A binder at this site had to accommodate two kinds of chemistry: greasy proline, valine and isoleucine side chains that favor burial, and acidic residues and exposed backbone that need water or a polar partner. The target was an SHSP (small heat shock protein) domain-containing protein from candidate phyla bacteria, possibly represented by just one domain, and the binder was a nanobody of 113 residues.

Target sequence: MKHSVSDLDNDYNVTQINVVFDEASELEDTALAIIHWQPLYDLYVTGDSVVVTIEIAGVAVRDFAIYLGREYLIIDGLRKSHDVFTSDCCTFHNIEIPYGRFNRKIDFPIPVEPRQYQYSVNHGILTLKLPCVKEKIIPVEEG

Starting nanobody: DVQLQASGGGSVQAGGSLRLSCVASQNLDDFMSLGWYRQVPGSQRERVALIYNGTATYAGSVEGRFTISRDNAKNSIYLQMNNLKPEDSAVYYCRAVRQRAYWGQGTQVTVSS

Structure prediction before any mutation:
């Protein structure tokens, strides 16, 4: 039995991340919500894969989606605030953690095979491993 | 902040050649990848050629006919297109990637049979 997400499961295998394959650039027409923050990320290339790590601490897997193309991904979701922000029984002295709707586009330096993605979520870090498109390598002329 | 200016398109008969140029507003060494894409109306842009980490890759449909190159002194990327076919007709865009992708404005290539 195969599921449409990565075979790397991070929790109880109860909830899987939402991945939408963007083959038609439809995302630009639907992104009208007010964006409150952008997650931090790293991107690196190792052998034949692009690896993206995204800091999403406090974000439930059901509360975000990955829109995944050959040359980019978009993470879009919601980090829900603490119940204490709706309470009148406290005084805030410092508030720095961003909450609310987030969206970030991450462009790849080389094209990937989106449908062959693998993922993990550990300690609030989402890791996506995306195999590169396999192609013949040719030395570049300096002109 | 980053600007890419594409040029060199035009009309040519099948079997002919064209050389596309793309001038960047910054040193080419600032980018992790440099490439050429093309788009036919109604279709997605497709990668034609890419320079990454000092090496080039090509779409299978253009391998052996197209050559990507760069000139760091002129901040320019080139696409030499030989033995052109009608199916190569498209708008060609240069692309440079640092932390994000930057695109040129495109240059039309039309190949008549």
């Amino acid at each position: 039995m195969k599921h449409s997400v990565s075979d790397l499961d991070n929790d109880y295998n109860v909830t899987q991340i939402n991945v939408v394959f963007d083959e038609a650039s439809e995302l630009e027409d639907t992104a009208l919500a007010i964006i409150h923050w952008q997650p931090l990320y790293d991107l690196y290339v190792t052998g034949d894969s692009v690896v993206v790590t995204i800091e999403i601490a406090g974000v439930a897997v059901r509360d975000f989606a990955i829109y995944l193309g050959r040359e980019y991904l978009i993470i879009d979701g919601l980090r829900k605030s603490h119940d204490v922000f709706t309470s009148d029984c406290c005084t805030f002295h410092n508030i720095e953690i961003p909450y609310g709707r987030f969206n970030r586009k991450i462009d790849f330096p080389i094209p990937v095979e989106p449908r062959q993605y693998q993922y993990s979520v550990n300690h609030g870090i989402l890791t996506l491993k995306l195999p590169c498109v396999k192609e013949k390598i040719i030395p570049v002329e300096e002109g | 902040d980053v600007q890419l200016q594409a040029s060199g398109g035009g009309s040519v008969q099948a079997g002919g050649s064209l050389r596309l140029s793309c001038v960047a507003s910054q040193n080419l060494d600032d980018f992790m990848s440099l490439g050429w894409y093309r788009q036919v109306p109604g279709s997605q842009r497709e990668r034609v050629a890419l320079i990454y980490n000092g090496t080039a890759t090509y779409a299978g449909s253009v391998e052996g006919r197209f050559t990507i190159s760069r000139d760091n002194a002129k901040n320019s990327i080139y696409l030499q297109m030989n033995n052109l076919k009608p199916e190569d007709s498209a708008v060609y865009y240069c692309r440079a990637v640092r932390q994000r992708a930057y695109w040129g404005q495109g240059t039309q290539v039309t190949v008549s049979s």

All structures and changes in binding came from a model's predictions of each variant, and none was measured. Residues were numbered sequentially along each chain, without an antibody numbering scheme. Each step edited the parent sequence, meaning the best nanobody up to that point, and was compared with it.

## Step 1: Ala101Thr

The binder's Ala101, in CDR3, rested against the target's Asp107 and hydrogen-bonded to it through its own backbone. With Ala101Thr, computed binding went down. The model could not place the variant reliably, so the cost of the branched side chain went unexplained. The parent sequence was kept.

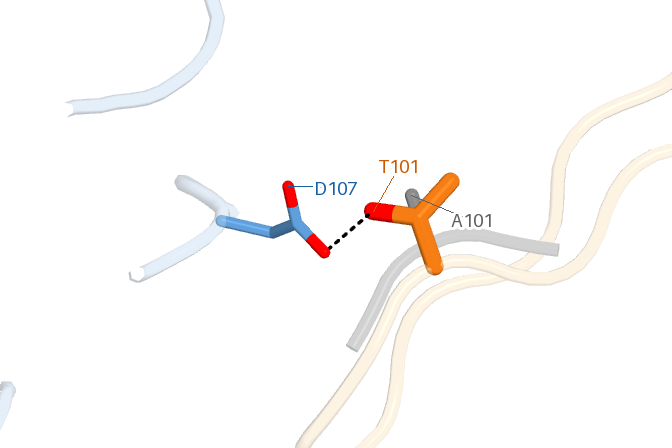
Ala101Thr beside Asp107, with the old side chain in gray, the new one in orange and target residues in blue. Only one of the repeated predictions is pictured each time, with dashes for its possible hydrogen bonds; a bond that most other predictions lack is treated as absent in the text.

## Step 2: Tyr58Ala and Ala101Thr

Tyr58Ala removed a CDR2 ring that lay against the target's Ile138, while Ala101Thr again changed the neighbor of the target's Asp107. The pair was predicted to bind worse and was dropped. Its position on the target was uncertain, and since Ala101Thr had been unfavorable alone, the result said little about Tyr58Ala.

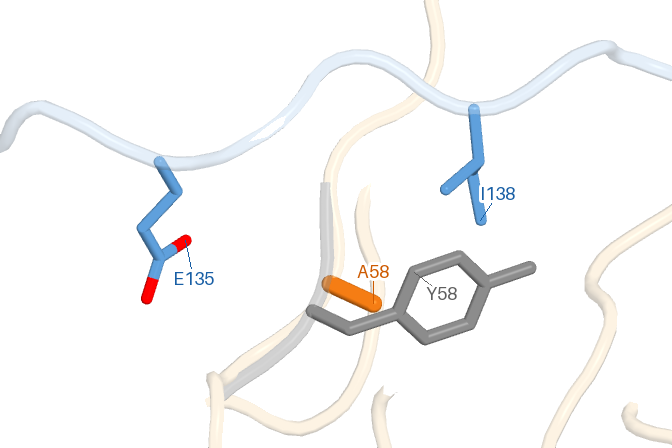
Tyr58Ala with the target's Glu135 and Ile138.

## Step 3: Ser33Leu, Leu50Val, Thr57Glu and Arg100Tyr

Ser33Leu removed a CDR1 hydroxyl bonded to the backbone of the target's Pro109. Leu50Val shortened a contact with the target's Ile110, Thr57Glu put an acid against its Glu135 and Ile137, and Arg100Tyr replaced a residue that only grazed its Asp107. Predicted affinity was lower. No dependable complex emerged, no single edit could be blamed, and all four were discarded.

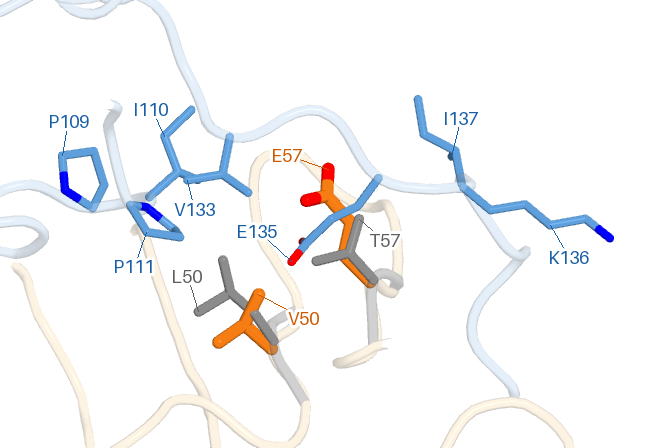
Thr57Glu and Leu50Val overlaid on the parent's pose, near the target's Ile110, Glu135 and Ile137.

## Step 4: Thr57Asp

Thr57Asp changed only the CDR2 threonine that leaned on the target's Glu135 and Ile137. Computed binding went down, and the parent sequence stayed. An acid beside a glutamate can be repelled, but the modelled arrangement was too uncertain to establish that here.

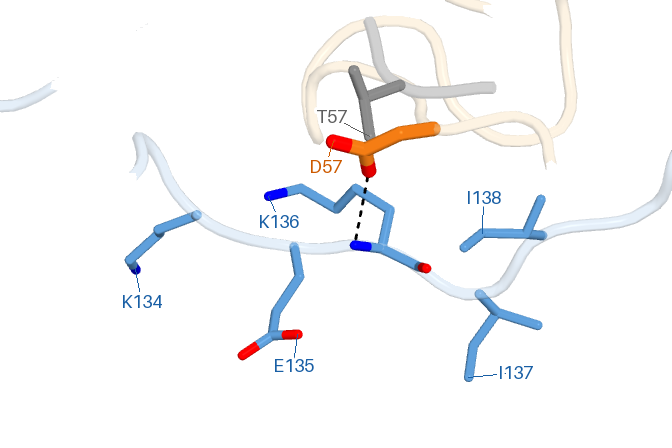
Thr57Asp beside the target segment from Lys134 to Ile138.

## Step 5: Ser33Asp and Thr57Ile

Ser33Asp placed a charge where serine had bonded to the backbone of the target's Pro109, and Thr57Ile made the residue against its Glu135 and Ile137 wholly nonpolar. This variant was predicted to bind worse and was set aside. It could not be positioned with confidence, though aspartate would plausibly make a poor partner for proline's backbone, which offers no hydrogen-bond donor.

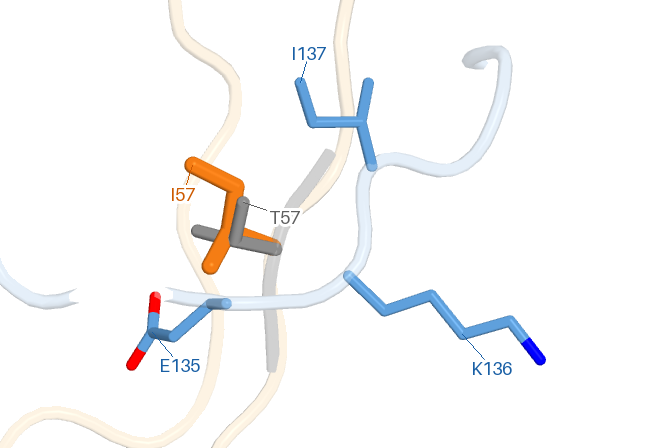
Thr57Ile superimposed on the parent's pose, with the target's Glu135, Lys136 and Ile137.

## Step 6: Ser33His, Leu50Ser, Thr55Ser and Thr57Ser

Ser33His enlarged the residue on the target's Pro109. Leu50Ser, Thr55Ser and Thr57Ser trimmed side chains that touched, respectively, the target's Ile110, its Ile137, and both its Glu135 and Ile137. Predicted affinity was lower, and none was retained. Less nonpolar cover for the isoleucines was a possible cause, but there was no trustworthy structure in which to check it.

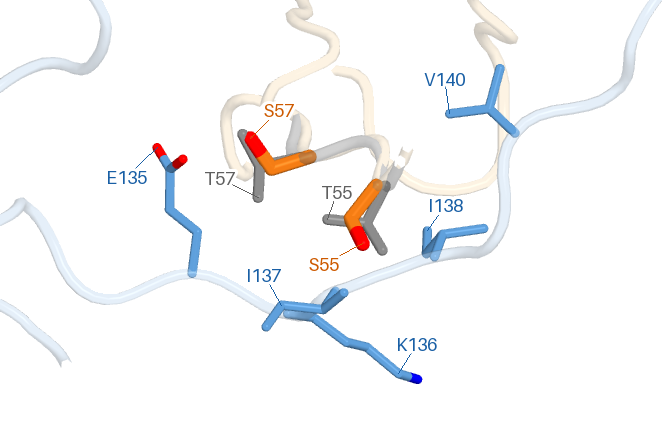
Thr57Ser and Thr55Ser placed on the parent's pose, along the target's Glu135 to Ile138 and Val140.

## Step 7: Ser33Pro

The binder's Ser33 both touched the target's Pro109 and hydrogen-bonded to its backbone. Ser33Pro sent computed binding down and was not kept. The binding geometry was unresolved, but proline has no hydroxyl and constrains the chain. Every replacement tried here had been in a weaker-predicted variant, suggesting that a small hydrogen-bond donor suited the spot, although only proline was tested alone.

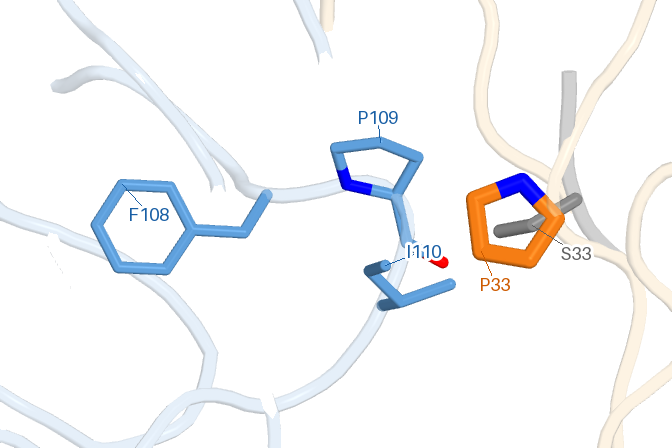
Ser33Pro overlaid on the parent's pose, next to the target's Phe108, Pro109 and Ile110.

## Step 8: Leu50Asp, Ile51Val, Arg95Lys and Arg100His

Leu50Asp and Ile51Val altered contacts with the target's Ile110 and Val140, respectively. Arg95Lys replaced an arginine bonded to the backbone of the target's Glu71 and Phe108, and Arg100His changed the residue skimming its Asp107. The combination was predicted to bind worse, leaving the parent sequence in place. No reliable placement was found. A charge against isoleucine or the loss of arginine's multiple donors could each have contributed.

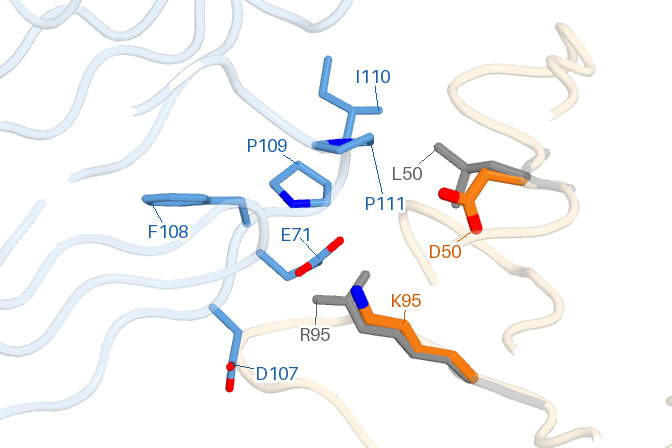
Arg95Lys and Leu50Asp superimposed on the parent's pose, with target residues including Glu71, Phe108 and Ile110.

## Step 9: Leu28Ile, Ile51Ala, Val97Trp and Ala101Thr

Leu28Ile changed a residue with no lasting target contact, and Ile51Ala shortened the one on the target's Val140. In CDR3, Val97Trp and Ala101Thr enlarged the neighbors of the target's Pro109 and Asp107. Computed binding went up, and this variant became the parent sequence.

Trp97 spread across the target's Leu43, Asp107, Phe108 and Pro109 and hydrogen-bonded to the Asp107 backbone. Thr101 kept alanine's contacts, Ala51 only brushed Val140, and Ile28 stayed out of the interface. The binder's Arg95 left the target's Glu71 and gained a bond to the Pro109 backbone, while its Thr57 lost contact with Ile137. Tryptophan's broad ring and NH donor offered a plausible explanation, but the edit was never isolated.

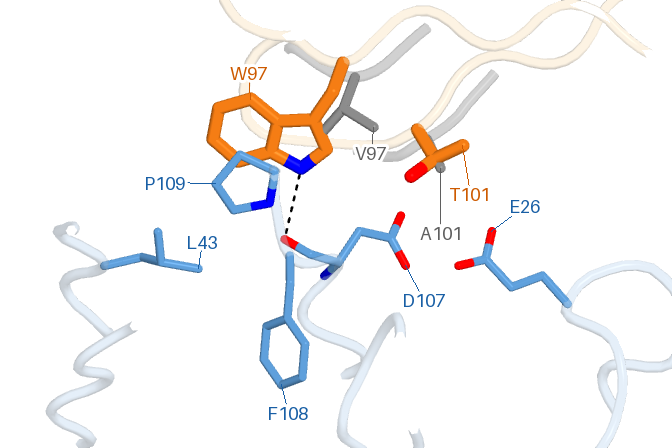
Val97Trp and Ala101Thr with target residues including Leu43, Asp107, Phe108 and Pro109.

## Step 10: Gly54Arg and Thr57Glu

The binder's Gly54 shared a backbone hydrogen bond with the target's Val140, and its Thr57 touched Glu135. With Gly54Arg and Thr57Glu, predicted affinity was lower, so neither was carried forward. Arg54 lost the bond and merely grazed the target's Pro139, while Glu57 made only glancing contact with Lys134, Glu135 and Lys136. The longer side chains may have kept CDR2 from lying close to this segment.

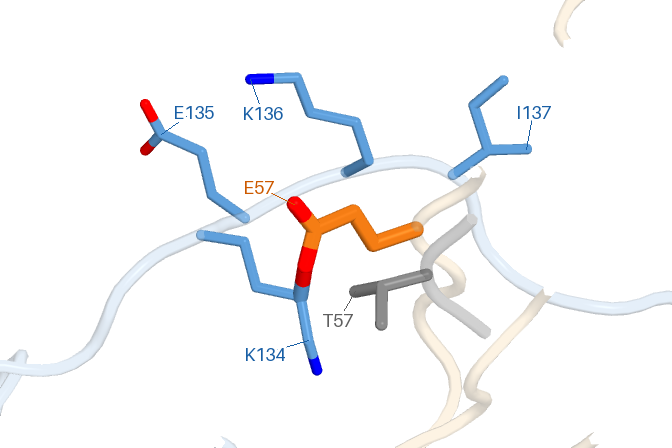
Thr57Glu beside the target's Lys134, Glu135, Lys136 and Ile137.

## Step 11: Tyr58Ala

Tyr58Ala again removed the ring lying on the target's Ile138, now as the only edit to a parent containing Trp97. The variant was predicted to bind better and became the parent sequence.

Ala58 still touched Ile138 and added a backbone-to-backbone hydrogen bond with the target's Lys136. The binder's Ala56, Thr57 and Arg47 gained contacts with the target's Ile138, Lys136 and Glu135, respectively, although Gly54 lost its bond to Val140. A smaller side chain probably let the two backbones approach. The contrast with step 2 suggested that the benefit depended on the surrounding sequence.

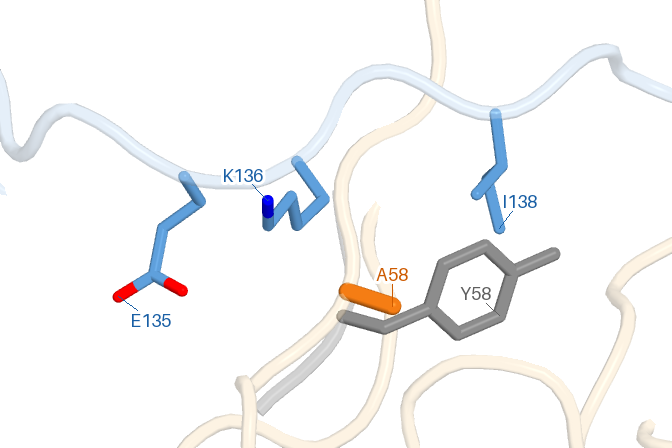
Tyr58Ala with the target's Glu135, Lys136 and Ile138.

## Step 12: Asn53Asp and Thr57Asp

Asn53Asp changed a CDR2 residue with no persistent target contact. Thr57Asp replaced a threonine that now lay against the target's Glu135, Lys136 and Ile137. Computed binding went up sharply, and both edits entered the parent sequence.

Asp57 touched the target's Lys134 and Ile137 and hydrogen-bonded to the backbone of Glu135 and Lys136, while Asp53 still made no steady contact. The binder's Arg47 traded packing against Glu135 for a bond to the target's Val133 backbone, its Gly60 bonded to Glu135, and its Ile68 met Val140. A short carboxylate can accept hydrogen bonds from successive backbone NH groups. Since Thr57Asp had been unfavorable in step 4, that fit may have required the intervening edits, perhaps Ala58, or help from Asp53.

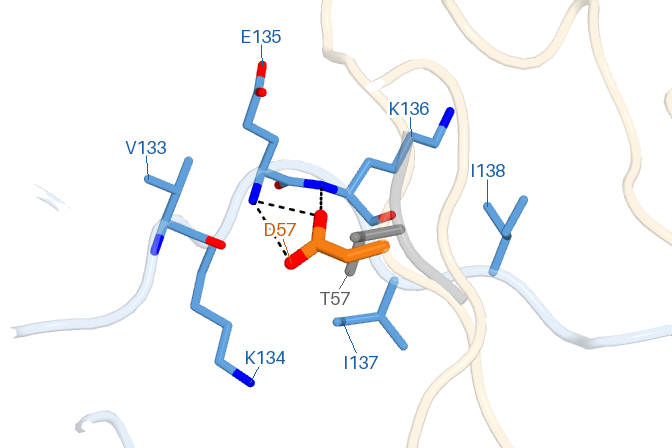
Thr57Asp along the target segment from Val133 to Ile138.

## Step 13: Ala58Thr

Ala58Thr added a branch and a hydroxyl to the residue that touched the target's Ile138 and paired with its Lys136 backbone. Predicted affinity was lower, and alanine was retained. Thr58 kept both contacts and even added a bond to the Lys136 backbone, but the binder's Ala56 lost Ile138 and its Ile68 lost Val140. The extra bulk seemed to cost more in neighboring packing than the bond repaid.

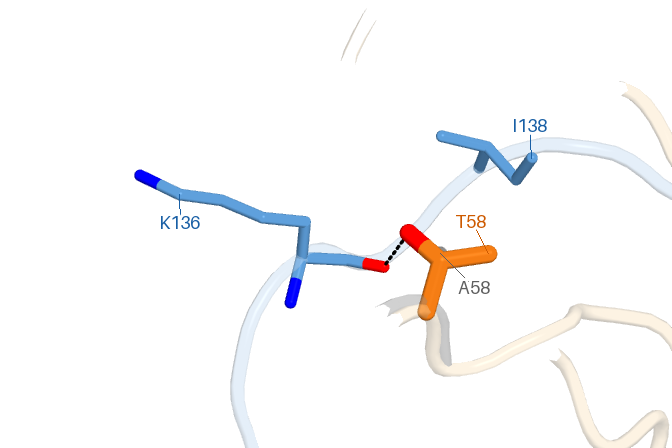
Ala58Thr with the target's Lys136 and Ile138.

## Step 14: Ala51Asp and Arg100Ser

Ala51Asp and Arg100Ser changed two residues that only skimmed the target, at Val140 and Asp107 respectively. The variant was predicted to bind far worse and was discarded.

Asp51 had no stable target contact, and Ser100 remained marginal. The binder's Tyr37, Gln44 and Arg47 lost hydrogen bonds to the target's Glu71, Glu23 and Val133, respectively. Its Ser33 gained contact with Pro109, but its Asp57 now sat close to the like-charged Glu135. Both edits made the binder more negative against an acidic target, and Asp51 may also have disturbed CDR2, but their effects could not be separated.

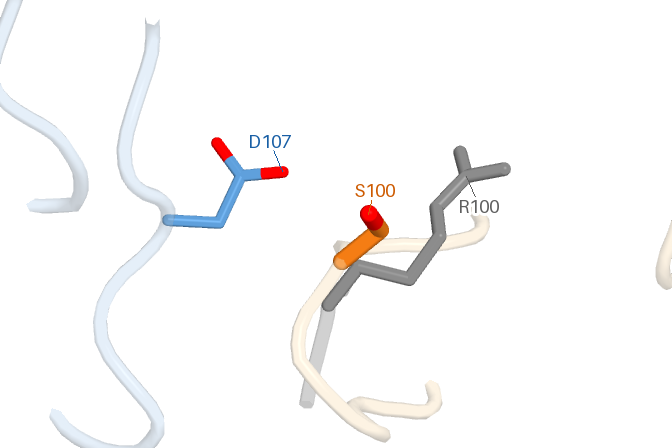
Arg100Ser near the target's Asp107.

## Step 15: Asp57Tyr

Asp57Tyr replaced the carboxylate that touched the target's Lys134 and Ile137 and bonded to the backbone of its Glu135 and Lys136. Computed binding went down steeply, so aspartate stayed. Tyr57 touched only Ile137. The binder's Ser33 gained contact with Pro109, but the contacts that Arg47, Gly60 and Ile68 had gained in step 12 disappeared. This supported the inference that Asp57 organized the surrounding interface in this parent.

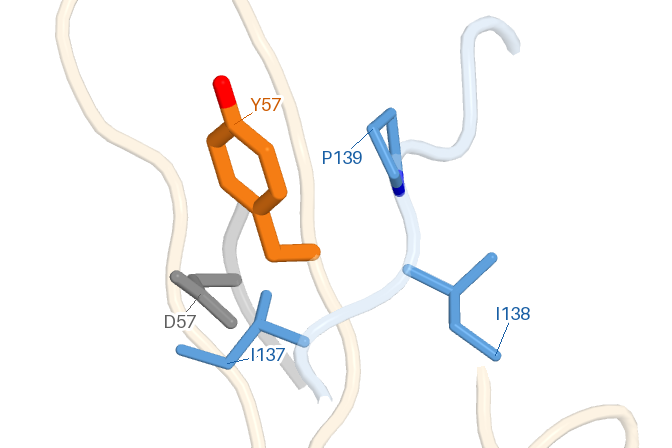
Asp57Tyr, with the earlier binder laid onto the new pose, near the target's Ile137, Ile138 and Pro139.

## Step 16: Tyr52Met

The binder's Tyr52 covered the target's Val45, Pro109 and Ile110. With Tyr52Met, predicted affinity was much lower, and the parent sequence was kept. The model settled on no convincing complex. A flexible methionine probably could not replace a flat, rigid ring spanning three nonpolar residues.

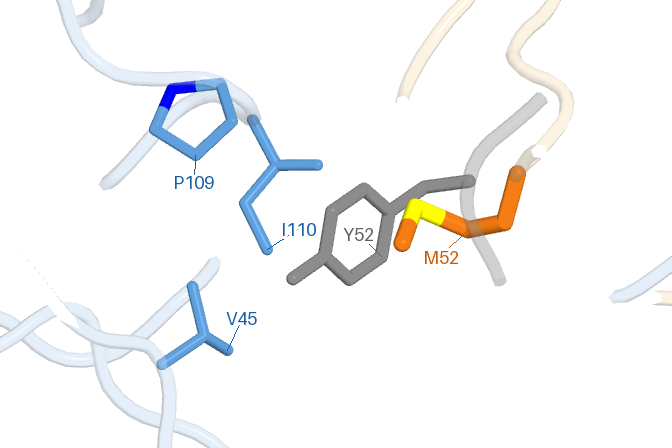
Tyr52Met overlaid on the parent's pose, with the target's Val45, Pro109 and Ile110.

## What the predictions favored

The best design came from step 12 and carried Leu28Ile, Ile51Ala, Asn53Asp, Thr57Asp, Tyr58Ala, Val97Trp and Ala101Thr. It was predicted to bind far better than the starting nanobody, with a confidently modelled interface.

Final nanobody: DVQLQASGGGSVQAGGSLRLSCVASQNIDDFMSLGWYRQVPGSQRERVALAYDGTADAAGSVEGRFTISRDNAKNSIYLQMNNLKPEDSAVYYCRAWRQRTYWGQGTQVTVSS

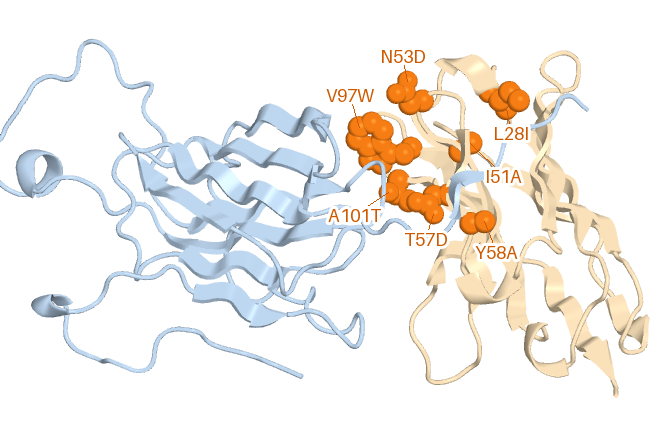
The whole final complex, with the target in pale blue, the binder in pale orange and side chains that differ from the start as orange spheres.

Around the target's Pro109, the predictions favored broad aromatic cover from binder Tyr52 and Trp97, a nonpolar Leu50 against Ile110, and backbone hydrogen bonds from Ser33 and Arg95. Support was strongest for Tyr52, as positions 50, 95 and 97 were only changed alongside others.

Along the target's Val133 to Gly143, they favored close contact with the backbone: a short acceptor at binder position 57 and a small residue at 58, both advantageous only after other edits. The binder's framework residues Arg47, Ile68 and Arg70 extended this contact, with Arg47 forming a salt bridge to the target's Glu135.

The predictions argued against replacing the binder's Ser33 or Tyr52, adding bulk at 57 or 58 once Asp57 and Ala58 were in place, and, less certainly, putting acids at 50 or 51 or removing the charge at 100. Acid on the binder looked most useful where it had target backbone to bond with.